# Tuning a minibinder against a selenocysteine-specific elongation factor

The target comes from the gammaproteobacterial selenocysteine-specific elongation factor, which delivers selenocysteine tRNA to the ribosome.

Target sequence: MWDKVDALLGDEPWWVRDLAKETGEEEQAMRQLLRSAAQQGLVTAILKDRYYRNDRLQTFADLIRELDQTHGATNAADFRDRLGVGRKLAIQILEYFDKTGFTRRRGNDHLLRDKALFTPSR

Starting minibinder, 75 residues: QYYYFEYGGRLLTEEQYEVYQRNERSFYFDLREIEEENRGSDDPERMQREMFQAYNDFMDDFQDYLEEEERRANQ

Here is the predicted structure of the unmutated complex.
């Protein structure tokens, strides 16, 4: 089952219910699979039942470092525009990083906090 | 060559129009997100309220951009 899910994930976020539907699996079974994959460091729930691949999530962390370095913070609108997504998804991603302690929120800005989290790719 | 597009009875510069288009694409992305989140929901009024809010956020964000641009031009 993981091989099918791995092929579907790509660079986009997925709801558990949509992965279950696309693979023909029961939703609770998919939820358990994704929790197991998360424990193995393959995926991350950015909010309940919505998953990104960890290598994709790392690219978001890299972008946050870049914006903080060049502008002193990550502004939600700039983050949204750089990703080419909507305001809603961009905020969901940034709020996830706030919860981890990688950033902290100050209004519409997200400031680097625990820089040791999400070690840069190579 | 400037590209002009009518917005609220005024013409936008090419740069302003590019910002409008970026915000509009983001808004359409949000509409798809709202629809996907509410698929199978028994509360269609929630989806409508969320879409209305997304539209207002889009219009407010673009208006804020125009006001900030004008403020910088007048400093």
């Amino acid at each position: 089952m993981w091989d099918k899910v791995d092929a579907l994930l790509g660079d986009e976020p997925w709801w558990v219910r949509d992965l279950a539907k696309e693979t023909g699996e029961e939703e609770q079974a998919m939820r358990q699979l994704l929790r197991s994959a998360a424990q193995q460091g393959l995926v991350t729930a950015i909010l309940k039942d919505r998953y990104y691949r960890n290598d994709r999530l790392q690219t978001f962390a890299d972008l946050i470092r870049e914006l903080d370095q060049t502008h002193g913070a990550t502004n939600a609108a700039d983050f949204r525009d750089r990703l080419g997504v909507g305001r809603k998804l961009a905020i969901q991603i940034l709020e996830y990083f706030d919860k981890t302690g990688f950033t902290r929120r100050r209004g519409n800005d997200h400031l680097l906090r625990d820089k040791a989290l999400f070690t840069p790719s190579r | 060559q400037y590209y002009y597009f009518e917005y609220g009875g005024r013409l936008l510069t090419e740069e302003q129009y590019e910002v409008y288009q970026r915000n509009e694409r983001s808004f359409y992305f949000d509409l798809r997100e709202i629809e996907e989140e509410n698929r199978g929901s028994d509360d269609p009024e929630r989806m409508q309220r969320e879409m209305f809010q997304a539209y207002n956020d889009f219009m407010d964000d673009f208006q804020d951009y125009l006001e900030e641009e004008e403020r910088r031009a007048n400093q």

The site centres on the target's Gly84-Val85-Gly86 loop, flanked by helices bearing Arg80 and Asp81 on one side and Arg87, Lys88 and Leu89 on the other. Trp15, Arg17, Asp18 and the strand residue Arg50 extend this largely basic surface, which the binder meets mainly through helix 1.

Nothing here is measured: structures and binding effects alike are computed predictions. Each variant is built on the best design so far, called the template.

## 1. S26K and E37D

S26K with E37D likely makes a far looser binder than the starting template. The binder's Ser26 hydrogen-bonds to the target backbone at Val85 and Arg87, while its Glu37 reaches the target's Lys88 and Gln92. The variant has no reliable placement, so the explanation is an inference: lysine may crowd a basic spot, and aspartate may fall short.

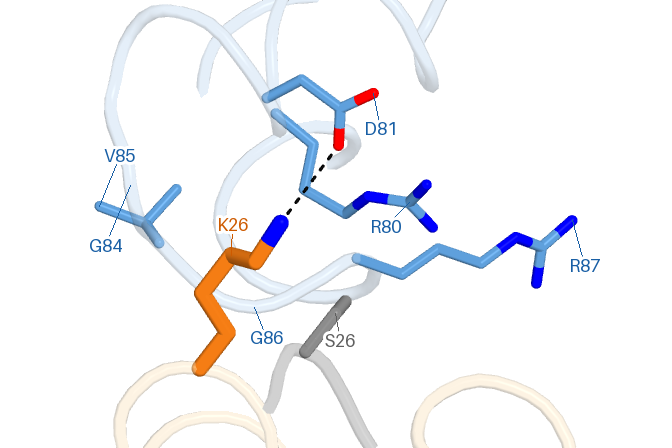
S26K beside target Arg80, Val85 and Arg87, with the old side chain gray, the new one orange and target residues blue. Here and below, any dashes link polar atoms that lie close in one sampled model; the text counts only contacts that most of the models share.

## 2. S26W and F29S

For S26W with F29S, predicted binding is far lower. In the template, the binder's Phe29 lies against the target's Val85, Gly86 and Leu89. Serine would remove that nonpolar cover, and tryptophan probably overfills the space at 26, although no dependable bound structure emerges to check this.

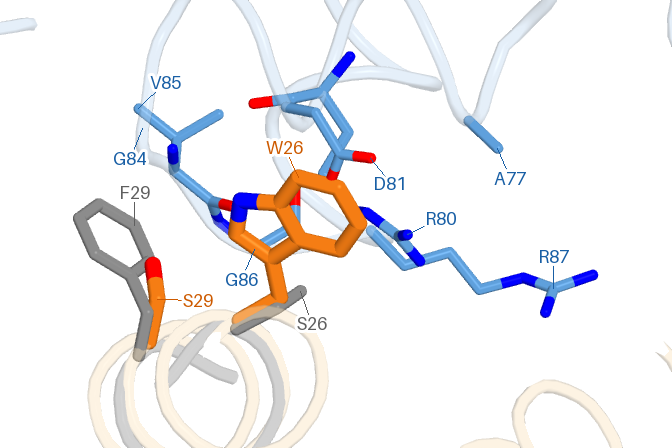
S26W and F29S, laid onto the template's pose, near target Arg80, Val85 and Gly86.

## 3. E37P and D61K

The E37P, D61K variant is expected to engage the target less strongly than the template. Asp61, on binder helix 2, forms salt bridges with the target's Arg80 and Arg87, which would presumably repel lysine. Proline cannot replace Glu37's bridge to target Lys88 and may distort helix 1. How this variant docks is uncertain.

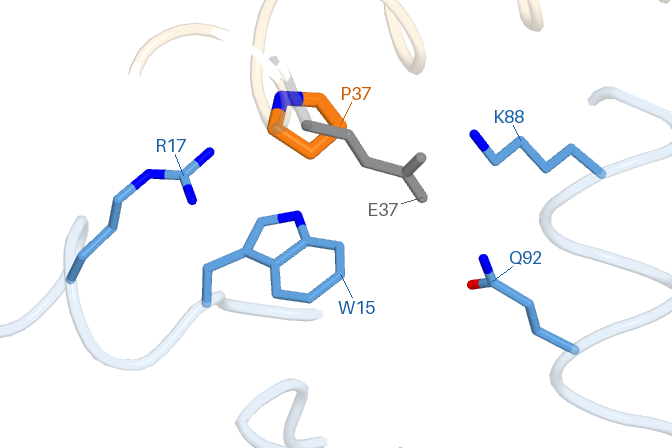
E37P near target Trp15, Lys88 and Gln92.

## 4. E36H and M51K

E36H with M51K is predicted to make a tighter binder. Glu36 on binder helix 1 has no lasting target contact, whereas His36 hydrogen-bonds to the target's Asp18 and makes a backbone hydrogen bond with its Arg17. Replacing an acid near Asp18 with a hydrogen-bond donor plausibly helps, even though Glu37 loses its bond to target Gln92. Position 51 on helix 2 stays off the interface, but its share is not isolated. Both changes enter the template.

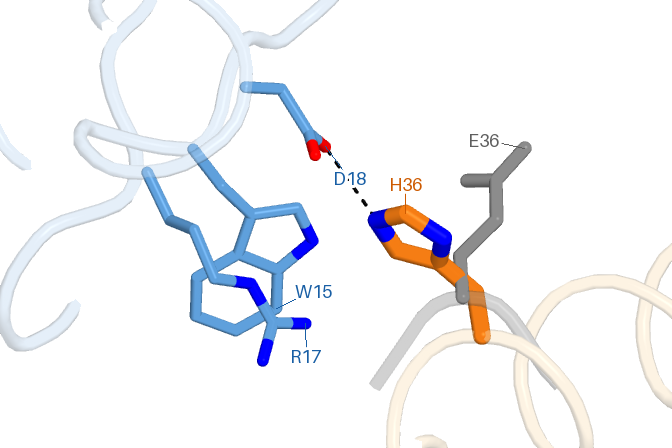
E36H beside target Trp15, Arg17 and Asp18.

## 5. G8E, F29H and H36R

For G8E, F29H and H36R together, modelled binding is lower. His29 keeps the target's Val85 and Gly86 but misses Leu89, perhaps because its ring is smaller and more polar, and Ser26 loses its bond to Val85. Arg36 gives up target Asp18 and brings positive charge close to target Arg50. Binder loop position 8 makes no steady contact either way.

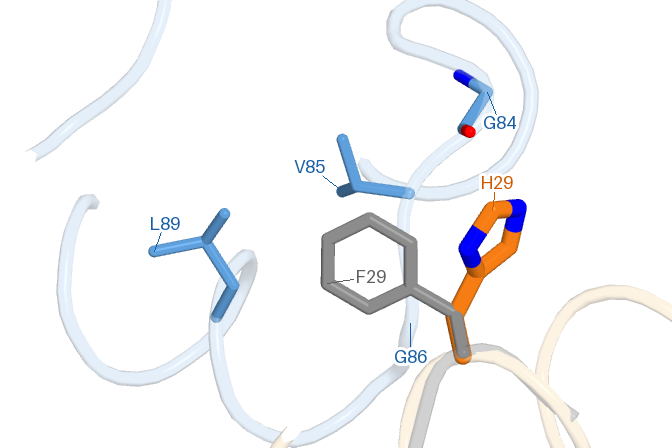
F29H near target Val85, Gly86 and Leu89.

## 6. R39E and D57Y

The R39E, D57Y variant is computed to engage the target more strongly than the template. The binder's loop residue Arg39, originally paired with target Asp18, sits close to target Arg17 in the current template. Glu39 finds no steady partner but presumably relieves that repulsion. On helix 2, Tyr57 rests against target Arg87 as aspartate does, possibly offering a broader surface for the guanidinium group. Either change could be responsible, and both carry forward.

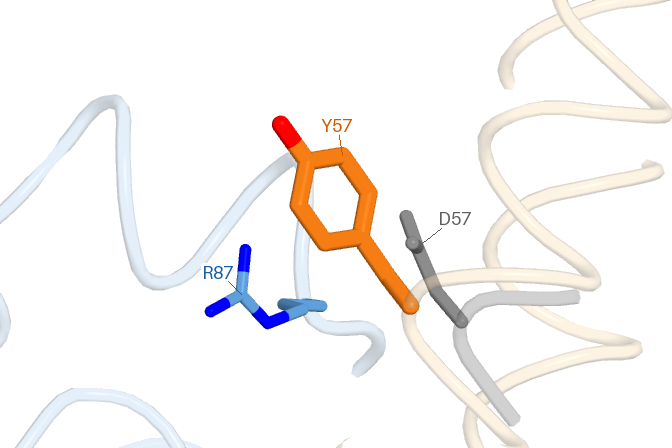
D57Y beside target Arg87.

## 7. R22K, F29K and H36R

R22K, F29K and H36R are expected to make a far looser binder. Lys22 still touches the target's Asp81 but lacks arginine's salt bridge. Lys29 trades contact with target Leu89 for a hydrogen bond to the Gly84 backbone, and Arg36 pairs with target Asp18 while approaching the like-charged Arg17. Added contacts from the binder's Ser26, Asp30 and Asp61 apparently cannot compensate.

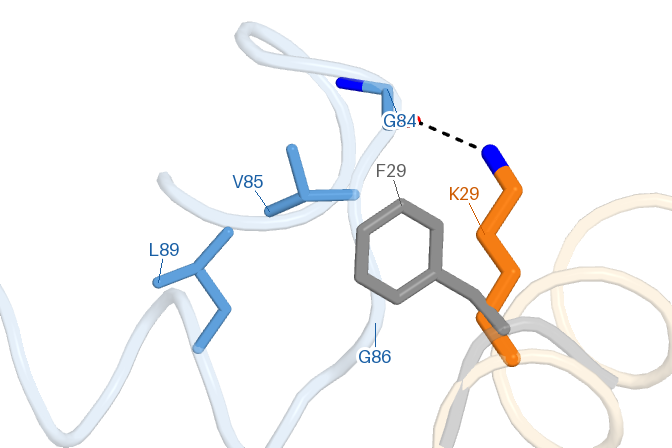
F29K near target Gly84, Val85, Gly86 and Leu89.

## 8. N23Q, E33W and D61E

For N23Q, E33W and D61E, predicted binding is far lower. Gln23 only grazes the target's Arg80, to which Asn23 hydrogen-bonds. Trp33 leans on target Lys88 and Gln92 but forfeits the salt bridge to Arg50, and Glu61 bridges to Arg80 but no longer Arg87. Despite some gains elsewhere, Phe29 loses target Leu89, and Glu37 loses target Trp15 and Lys88. This suggests that side-chain length matters alongside charge.

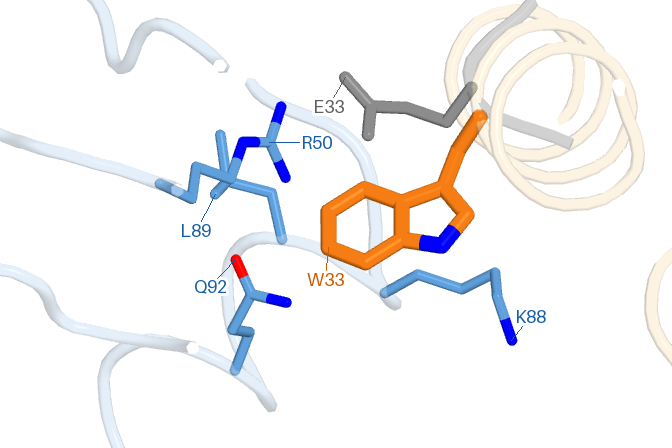
E33W among target Arg50, Lys88 and Gln92.

## 9. E33D and I34W

The E33D, I34W variant is predicted to engage the target far less strongly than the template, and its position cannot be assigned with confidence. Aspartate may be too short to preserve Glu33's bridge to target Arg50. The binder's Ile34 only brushes target Lys88, and a bulky indole there could get in the way.

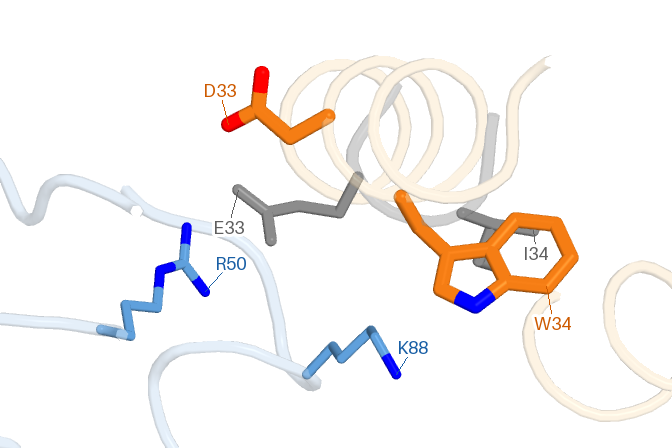
E33D and I34W, overlaid on the template's pose, with target Arg50 and Lys88.

## 10. D30A and E37K

D30A with E37K makes a far looser binder in the prediction, with no trustworthy docking. The binder's Asp30 nestles against target Gly86 and Arg87 and hydrogen-bonds to the backbone of Arg87 and Lys88. A carboxylate suits such exposed amides at the start of a helix, and alanine cannot substitute. Lys37 would also turn attraction to target Lys88 into repulsion.

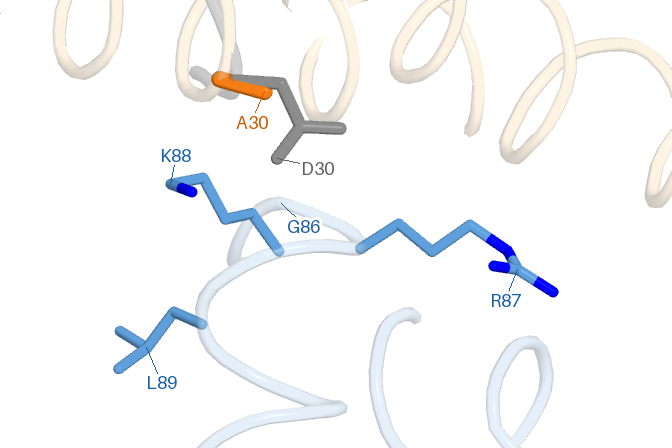
D30A, laid onto the template's pose, beside target Gly86, Arg87 and Lys88.

## 11. D30H and E37W

For D30H with E37W, computed binding is far lower. The template's Glu37 touches target Trp15 and pairs with Lys88; tryptophan might keep the former contact but cannot supply the charge. Histidine probably fits Asp30's backbone site poorly. The complex is too uncertain to reveal new contacts.

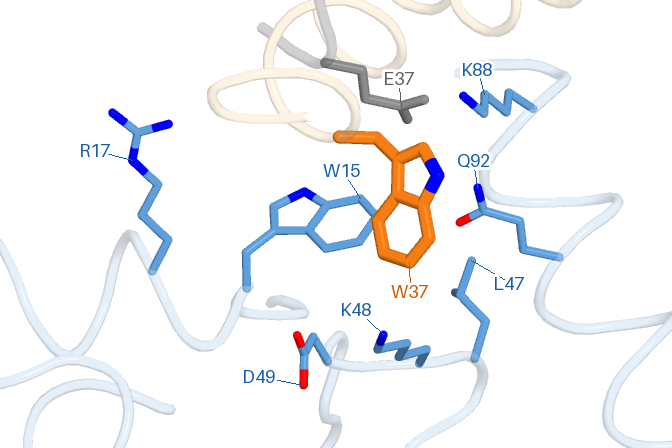
E37W near target Trp15, Lys88 and Gln92.

## 12. F29I, H36R and D61N

The F29I, H36R, D61N variant is expected to engage the target far less strongly than the template. Ile29 misses target Leu89, suggesting that hydrophobicity without phenylalanine's reach is insufficient. Arg36 loses the hydrogen bond to target Asp18, and neutral Asn61 merely skims target Arg80 and Arg87 in place of salt bridges. The binder's Asp30 also stops resting against Arg87.

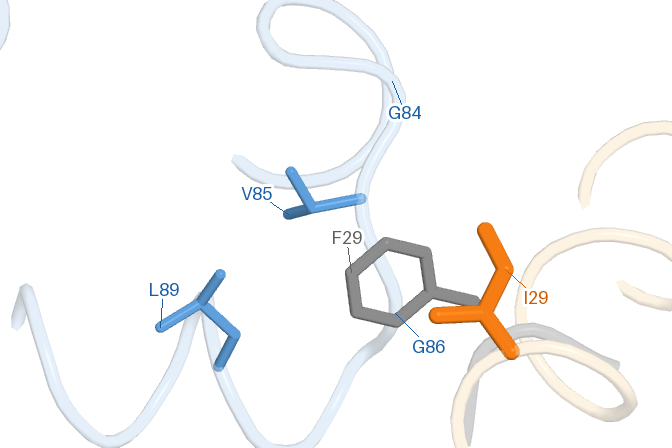
F29I near target Val85, Gly86 and Leu89.

## 13. E14R, V19A and M59I

E14R, V19A and M59I are predicted to make a tighter binder. Positions 14 and 19 on binder helix 1 and 59 on helix 2 have no persistent target contact before or after. The binder's Ser26 switches its hydrogen bond from the backbone of target Val85 to that of Arg87, but the contacts do not explain the gain. All three changes join the template.

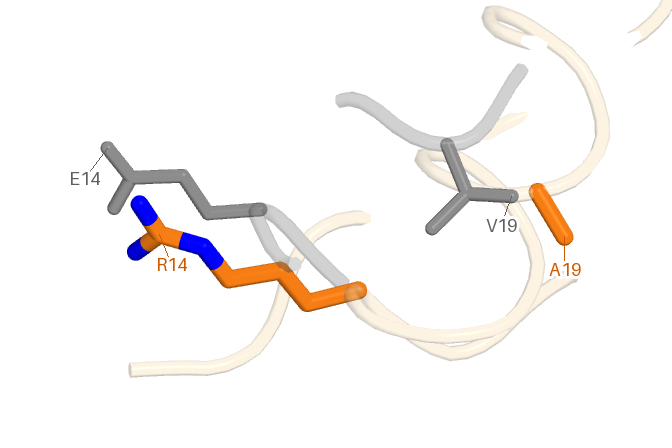
E14R and V19A, with no target residue close enough to draw.

## 14. D30Q and E33W

For D30Q with E33W, expected binding is far lower, and no convincing bound arrangement appears. Both changes remove acids from the binder: Asp30 holds the target backbone at Arg87 and Lys88, and Glu33 pairs with its Arg50. Glutamine can still hydrogen-bond, but is longer and neutral, so it may be a poor stand-in.

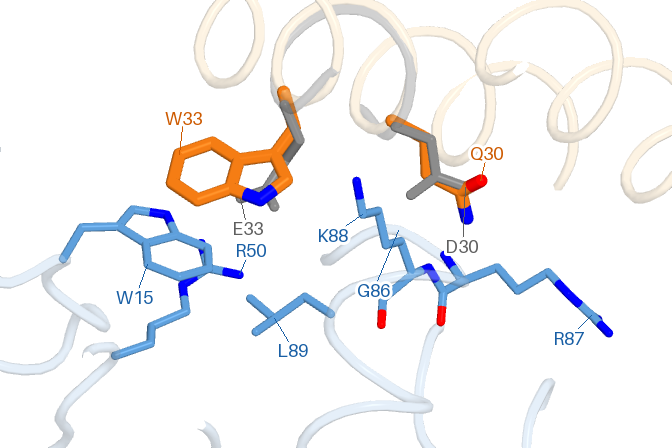
D30Q and E33W, overlaid on the template's pose, near target Arg50, Arg87 and Lys88.

## 15. D30S and Y57D

The D30S, Y57D variant is modelled as engaging the target far less strongly than the template, with its placement unresolved. Y57D removes the ring lying against target Arg87. Earlier templates dock with Asp57, so losing the Asp30 carboxylate is the likelier cause, though this pair does not isolate it.

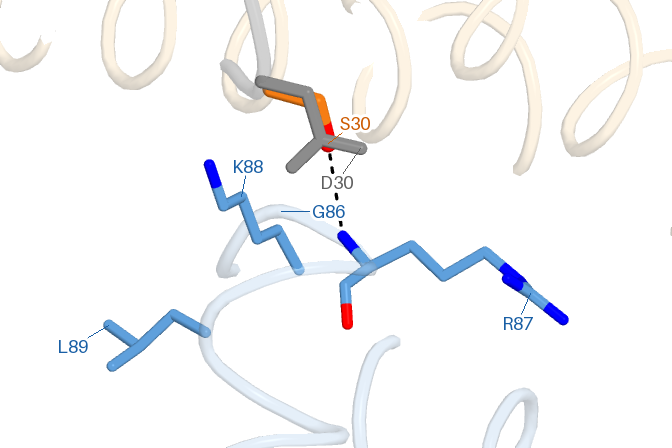
D30S beside target Gly86, Arg87 and Lys88.

## 16. R22Y and S26Q

R22Y with S26Q is predicted to make a far looser binder. Tyrosine cannot reproduce Arg22's salt bridge to target Asp81, and glutamine may be too long where Ser26 tucks against target Arg80 and the Arg87 backbone. Without a dependable structure for the variant, both explanations remain tentative.

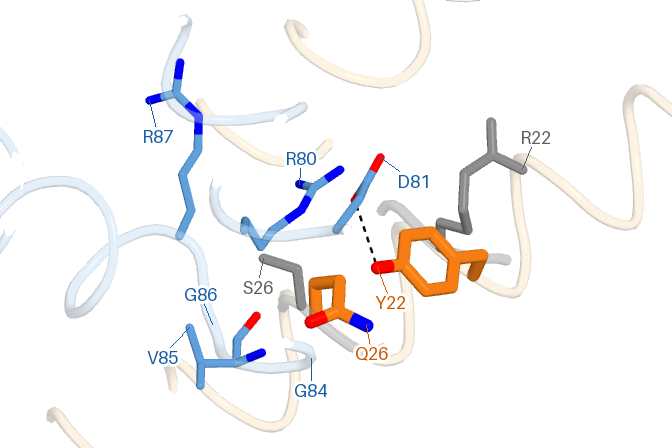
S26Q and R22Y near target Arg80, Asp81 and Arg87.

## The resulting design and what this target wants

The best design is variant 13, which carries E14R, V19A, E36H, R39E, M51K, D57Y and M59I. Its interface is confidently modelled, and its predicted binding is far better than the starting design's.

Final sequence: QYYYFEYGGRLLTREQYEAYQRNERSFYFDLREIEHENEGSDDPERMQREKFQAYNYFIDDFQDYLEEEERRANQ

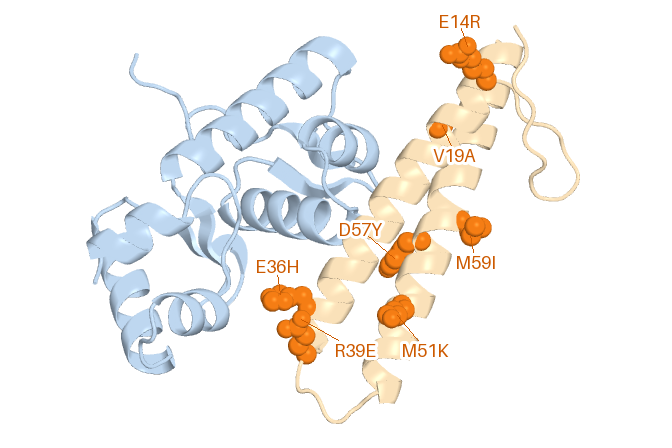
The final complex, with the target pale blue, the binder pale orange and side chains that differ from the start as orange spheres.

At the centre, the predictions favor small, polar Ser26 and acidic Asp30 on the binder to meet the target backbone around Arg87, with Phe29 covering the target's Val85, Gly86 and Leu89. Around them, they favor matched charges: binder Glu33 with target Arg50, Glu37 with Lys88, Asp61 with Arg80 and Arg87, and Arg22 with Asp81. At the edges, the binder's Asn23 and His36 hydrogen-bond to target Arg80 and Asp18 respectively, and Tyr57 offers a ring to Arg87.

The predictions disfavor bulk at binder position 26, replacing Phe29 or Asp30, resizing or removing the paired acids, and placing arginine near the target's Arg17. Every variant combines changes, so these preferences rest on contacts and recurring patterns, without a separate test of any one residue.